Editing a nanobody against an Enterobacteriaceae ankyrin repeat protein

The starting design was a 117-residue nanobody with all three CDRs resting against an ankyrin repeat domain-containing protein from Enterobacteriaceae. All structures and binding effects here were computed, and none were measured.

Target sequence: MDLVMSLLQKGLLEKALDLAISESFFNATSPDGIKNALKAGYDINAVHNNGDNALFSCRTLEAMDCLLSYGINIHHINGHGRNALFHQKKPEILKKLIELGLDTSHTDTNGYTCIFEHYRNAEGLTELINAGCDINHIDKKGRNILFLPLSPEVLSVAIDAGCNVNQIDHSGKGFIDNVYDYELHDIILSHIDRFDRRTLHVDFCNLDSAFFLYYLTEHGFKIELNKGYFTI

Starting nanobody: EVQLVESGGGLVQTGGSLRLSCTASGSLVDLSDMGWYRQVPGTQYELVAGIDAFGDATYEDSVKGRFTISRDNAKNTLYLQMNSLKPEDTGMYYCAGKDALTSEWSWGQGTQVTVSS

Here is the predicted structure of the unmutated complex.
């Protein structure tokens, strides 16, 4: 009985060790973690849940150089049709992957390119724009990056890069129809001459958006509010 | 670092309803993809319902039409409305979200849902 419990406990410890090694490898935070996983028998190109290899979650250039030195497949496509550019946010890692030849125009199963992952990451977006990514890429629903909940910095970067501020999605809405962040309102108003005048289809109105919508009516826009039509 | 805290689980009879809530310590707009995952004892985690940064929802086939995911960024809360509950829906339900800047996932501690016959 004591021997059986000892063997069972050892089996549990081995499983816990395997899980810890898996976590260390797929989080790819250090060369030592990578080397330990390889010594434990991991294939450098092993995949985790969702089909990612270690390059997708690599957090540092040092860890990435380690993965590269062991022959990781840089062109790996995960279960969502994504390459590593979709999962990397740091400009220096993005720049390295681009220099290694990753396809910046690759689309995932939803028709997104990697730029769609940077709607709150101005530095990463800037790196991708400088590498020739199409800031005007449109998803399967007719939306560009502006339809995401942008940071103010990203909105400025996208406008300066020539993103189409007049894009209309398949539901007939533009990105300004439902913007509730007052910092975005200020940026939009400072570029108001670039916007086509039209009727906005607004889902709801709060205090901050009421000021924004009022100023838009002063600039020739019309407002159609959900649960009823009215013109301001 | 975003902390996620689930609530609203409990014991309910077949055909009943529950609403799970997940409150973030930071701003929800800092999370790109969010979802509810469940673990039935002896199984792996399954995505039950997801919502992306555009607000587009996806559902596991077995819950489609019965469950509704929503996010309220003003209240920093993700919801799962669970209607017409079945015993097969029993499990530990976890809220998860991906940081829009770092791509790192944050997970809640889970809330138990138990559906009796």
């Amino acid at each position: 009985m004591d021997l059986v419990m000892s063997l069972l406990q050892k089996g549990l410890l081995e499983k816990a060790l395997d899980l810890a090694i898996s976590e260390s490898f797929f989080n790819a935070t250090s060369p030592d973690g990578i080397k330990n996983a390889l010594k434990a028998g991991y294939d450098i190109n092993a995949v985790h849940n969702n089909g990612d290899n270690a390059l997708f979650s690599c957090r540092t250039l040092e860890a990435m150089d380690c993965l590269l030195s062991y022959g990781i497949n840089i062109h790996h496509i995960n279960g969502h049709g994504r390459n590593a550019l979709f999962h990397q946010k740091k400009p220096e890692i993005l720049k390295k992957l681009i220099e290694l030849g990753l396809d910046t125009s690759h689309t995932d199963t939803n028709g997104y390119t990697c730029i769609f992952e940077h709607y709150r990451n101005a530095e990463g977006l800037t790196e991708l724009i400088n590498a020739g990514c199409d800031i005007n890429h449109i998803d399967k629903k007719g939306r560009n990056i502006l339809f995401l909940p942008l940071s103010p910095e990203v909105l400025s970067v996208a406008i300066d890069a020539g993103c189409n501020v007049n894009q209309i999605d398949h539901s007939g809405k533009g990105f300004i129809d439902n913007v509730y962040d007052y910092e975005l309102h200020d940026i939009i108003l400072s570029h108001i001459d670039r916007f086509d005048r039209r009727t906005l289809h607004v889902d709801f109105c709060n205090l901050d958006s009421a000021f924004f919508l009022y100023y838009l009516t002063e600039h020739g826009f019309k407002i159609e509010l959900n649960k009823g039509y009215f013109t301001i | 670092e975003v902390q996620l805290v689930e609530s609203g689980g409990g014991l309910v009879q077949t055909g009943g309803s529950l609403r799970l809530s997940c409150t973030a310590s930071g701003s929800l707009v800092d999370l790109s993809d969010m979802g509810w995952y469940r673990q039935v004892p002896g199984t792996q985690y399954e995505l039950v319902a997801g919502i992306d940064a555009f607000g587009d929802a996806t559902y596991e086939d077995s819950v489609k039409g019965r469950f509704t995911i929503s996010r309220d960024n003003a209240k920093n809360t993700l919801y799962l409305q669970m209607n017409s509950l079945k015993p097969e829906d029993t499990g530990m339900y976890y809220c998860a979200g991906k940081d829009a800047l770092t791509s790192e996932w944050s997970w809640g501690q889970g809330t138990q849902v138990t559906v009796s016959s």

Numbering is sequential along each chain, with no antibody scheme. In CDR2, F54 lay among target Y112, F116, R143, F147 and L148, while D56 formed salt bridges with target K141 and R143. CDR1 and CDR3 met the target around E117, Y119 and R120. Each design below was built on and compared with the reference, meaning the best design up to then.

1. A53G and E104D. In CDR2, A53 had rested on target Y119 and P149, while E104 in CDR3 only grazed target R59. The design ranked worse in the prediction. It could not be placed reliably, but glycine may have removed a useful methyl group and loosened the loop.

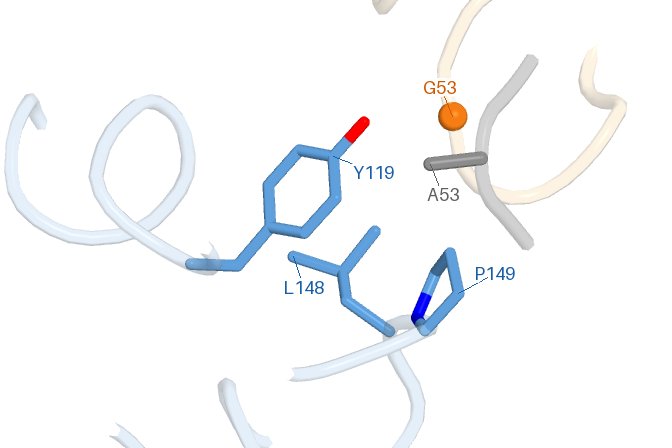
A53G beside target Y119, L148 and P149, with the old side chain gray, the new one orange and target residues blue. Each close-up shows one of several predicted models, with close polar atoms joined by dashes; the text follows the consensus of the predictions, so the two can differ.

2. F54L and K98R. F54 had occupied the largely hydrophobic patch around target F147, and K98 in CDR3 had paired with target E117 near R82. This design was predicted to bind better and became the reference. L54 kept the patch contacts except F116. R98 retained the salt bridge and reached target H87, though it sat near the positive R82 and K89. Binder Y45 also met target N49, and binder D52 engaged N110 and Y112. Leucine's fit or arginine's reach could explain the gain.

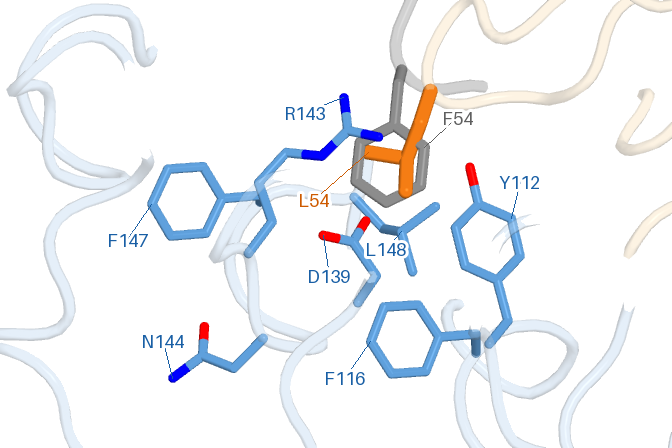
F54L among target Y112, F116, R143, F147 and L148.

3. R98E and A100D. R98 had formed the salt bridge to target E117, and A100, also in CDR3, had touched target Y119 and made a backbone hydrogen bond to K89. The pair came out behind in the prediction. No dependable pose emerged, though two new acids near E117 would plausibly turn attraction into repulsion.

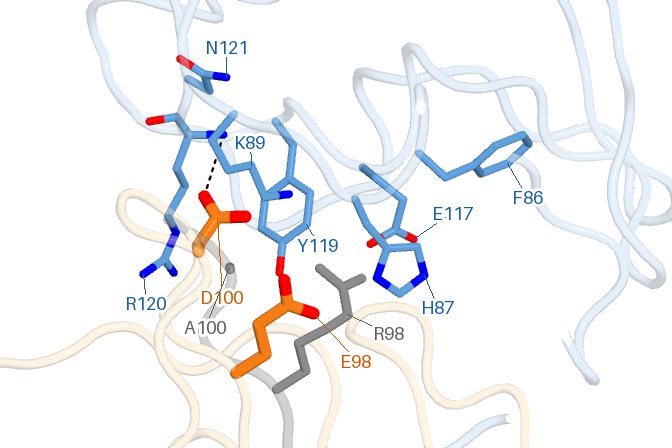
A100D and R98E near target H87, K89, E117 and Y119.

4. L54R and T58G. L54 had contacted target Y112, R143, F147 and L148, while T58 in CDR2 only brushed target H80. Predicted binding was far worse. The placement was uncertain, but a positive charge probably suited neither the greasy patch nor neighboring R143.

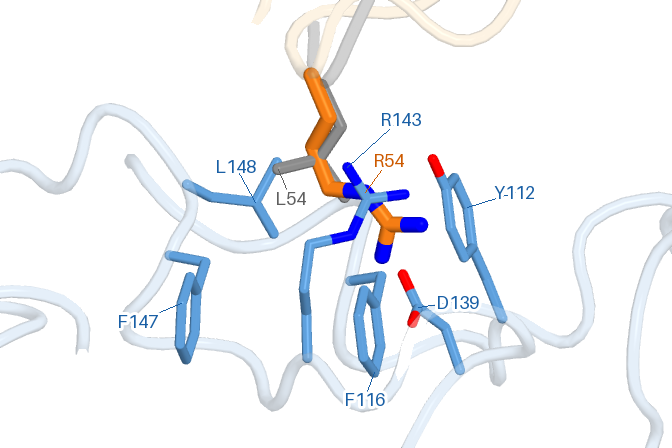
L54R, laid onto the reference pose, among target Y112, R143, F147 and L148.

5. A100K and E104T. A100 had sat against target Y119 and K89, and E104 by now formed a salt bridge with target R59. This design ranked far worse, with no trustworthy pose. Threonine could not supply the charge pair, and lysine may have been too long and too positive beside target K89 and R120.

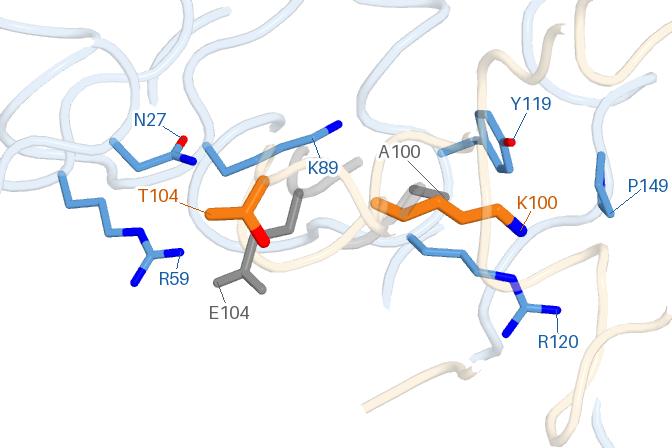
A100K and E104T with target R59, K89, Y119 and R120.

6. D33G and S103T. D33 in CDR1 had paired with target R82, close to the like-charged E117. S103 in CDR3 had touched target K89 and hydrogen-bonded to the H87 backbone. The design was predicted to bind worse. G33 made no lasting contact, T103 kept only K89, and binder D52 lost its bond to target N110. Emptying position 33 or disturbing the serine's bond could each have contributed.

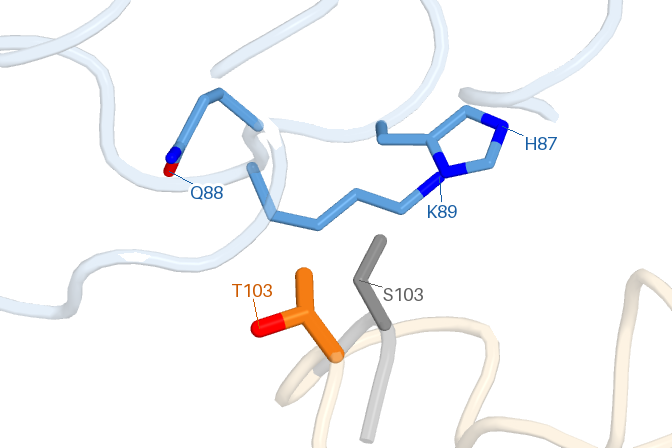
S103T beside target H87, Q88 and K89.

7. L31F and A53E. L31 in CDR1 had only skimmed target Y119, whereas A53 sat against both Y119 and P149. The prediction put this design far behind. Its pose was unresolved, but two larger side chains may have crowded Y119, with glutamate also bringing charge to a nonpolar contact.

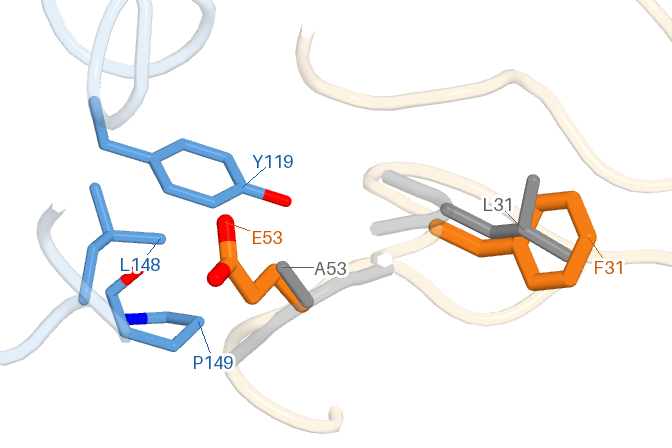
A53E and L31F, laid onto the reference pose, near target Y119, L148 and P149.

8. D30Y and D52T. D30 in CDR1 had made a salt bridge with target R120, and D52 in CDR2 had hydrogen-bonded to target N110 and Y112. The design came out far ahead in the prediction and became the reference. Y30 lay against R120, and T52 kept the Y112 bond while giving up N110. New hydrogen bonds joined framework Y37 to target N50 and the L54 backbone to target R143. An aromatic ring can pair well with arginine, and a neutral threonine is easier to bury than aspartate, so either edit may have helped.

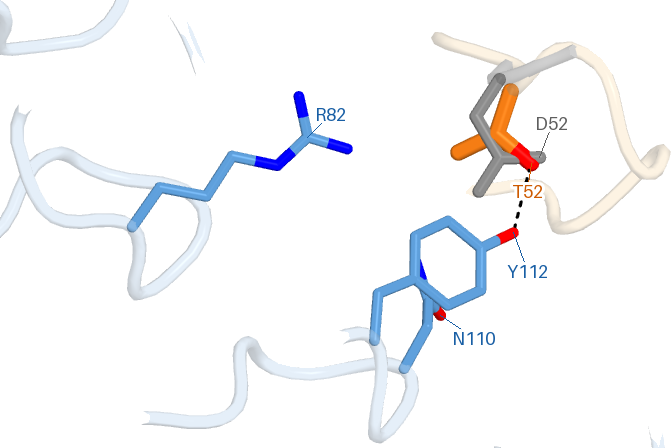
D52T with target R82, N110 and Y112.

9. L54M and S103L. L54 had covered the whole patch, now including target F116, while S103 bonded to the target H87 backbone. This pair ranked far worse in the prediction. M54 lost Y112, and L103 touched target Q88 and K89 with no hydroxyl to offer H87. Binder A100 also lost its backbone bond to K89. Similar hydrophobicity at 54 and more at 103 apparently could not replace those specific contacts.

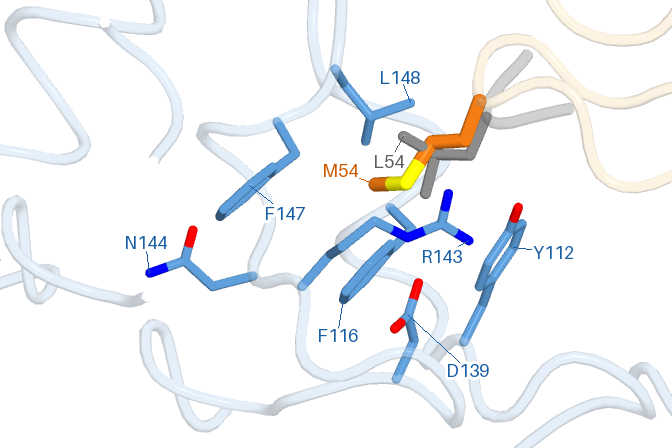
L54M among target Y112, F116, R143, F147 and L148.

10. R98K and S103D. R98 had contacted target H87 and E117, and S103 had contacted H87 and K89. The design was predicted to bind worse. The nanobody shifted, leaving K98 only grazing target Y119, D103 without a stable partner and binder Y37 without its bond to target N50. Lysine had reached E117 in the starting design, so the lost salt bridge may have reflected the shift more than lysine itself.

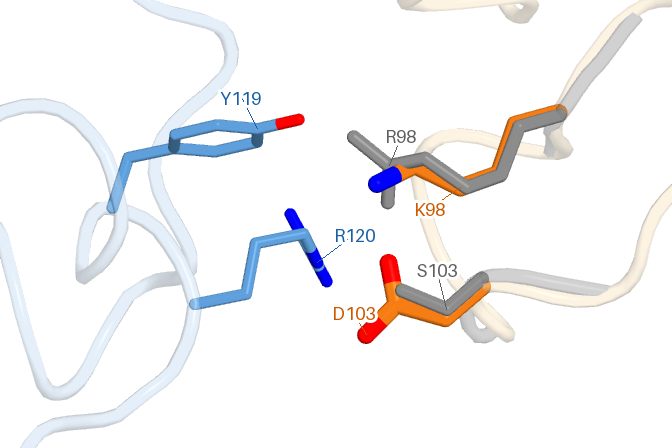
R98K and S103D with target Y119 and R120, the old binder laid onto the new pose.

11. V29A and D33Y. V29 in CDR1 had made no persistent target contact, and D33 had paired with target R82 near E117. This design came out ahead in the prediction and became the reference. A29 touched target P149, and Y33 rested on target H80. The backbones of A29 and binder L31 hydrogen-bonded to target Y119, and binder S32 bonded to E117. The smaller alanine may have let CDR1 settle closer, while tyrosine replaced a mixed electrostatic contact with an aromatic one.

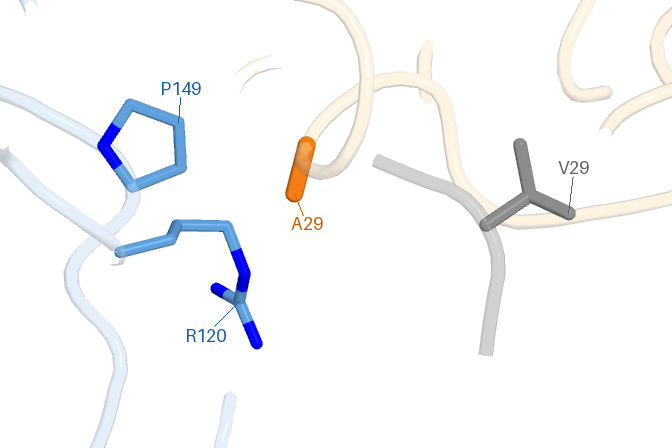
V29A near target R120 and P149, the old binder laid onto the new pose.

12. S32I and L54P. S32 had bonded to target E117 and touched Y119, while L54 filled its patch and bonded to target R143 through its backbone. The result was far behind in the prediction, without a credible pose. Isoleucine lacks the serine's hydroxyl, and proline probably both underfilled the patch and constrained CDR2.

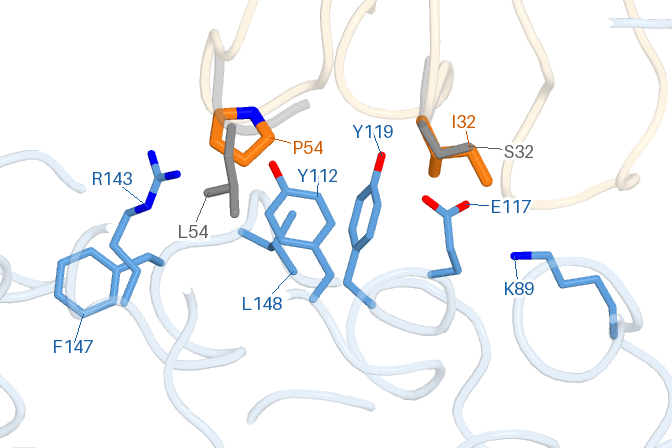
L54P and S32I, laid onto the reference pose, with target Y112, E117, Y119, R143 and F147.

13. Y33R and E104R. Y33 had leaned on target H80, and E104 had paired with target R59. Binding was predicted to be far worse. R33 still touched H80 but sat near target R82, and R104 lay against R59. Repulsion at both sites likely outweighed a new hydrogen bond from binder R98 to target H87.

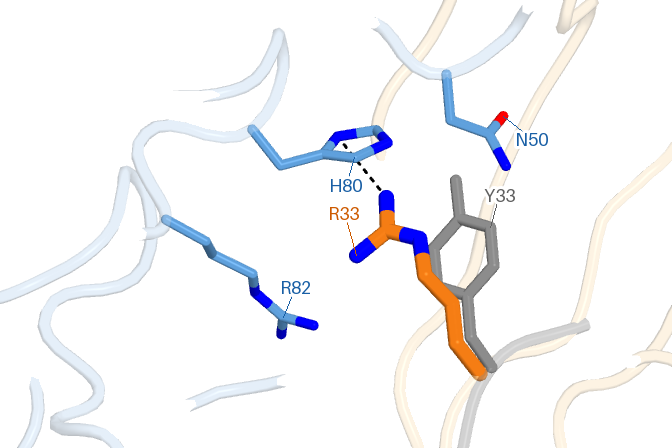
Y33R near target N50, H80 and R82.

14. S32K and D56E. S32 had engaged target E117 and Y119. D56 had formed salt bridges with target K141 and R143, bonded to Y112 and touched N110, close to D139. The design ranked far worse and could not be placed with confidence. Both new charges looked suitable on paper, so the longer side chains may simply not have fitted.

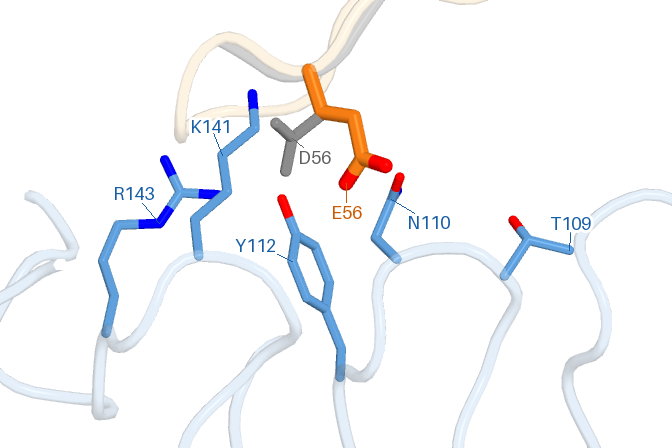
D56E, laid onto the reference pose, with target N110, Y112, K141 and R143.

The best overall was design 11, carrying V29A, D30Y, D33Y, D52T, F54L and K98R. It was predicted to bind far better than the start, with a confidently modelled interface.

Final nanobody: EVQLVESGGGLVQTGGSLRLSCTASGSLAYLSYMGWYRQVPGTQYELVAGITALGDATYEDSVKGRFTISRDNAKNTLYLQMNSLKPEDTGMYYCAGRDALTSEWSWGQGTQVTVSS

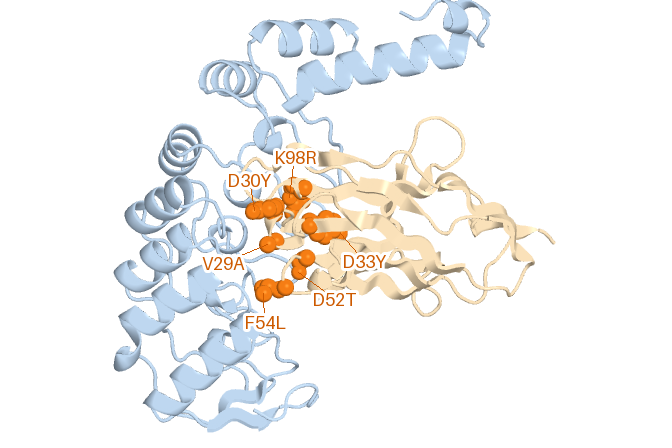
The final complex, with the target pale blue, the binder pale orange and side chains that differ from the start as orange spheres.

Because edits came in pairs, the preference at any single position remains an inference. In CDR2, the predictions favor leucine at 54 in the target's Y112/F116/F147/L148 patch, flanked by T52 on Y112, a small A53 against Y119 and P149, and a short acid at 56 for K141 and R143. In CDR1, they favor small residues at 29 and 32 near target Y119, with tyrosines at 30 and 33 against R120 and H80. In CDR3, they favor R98 for target E117, a small A100, serine at 103 for the H87 backbone and E104 for R59. They disfavor added bulk at 32, 53 and 100, arginine, methionine or proline at 54, glycine at 33 or 53, an acid facing E117, and positive charges facing R59 or added beside R82.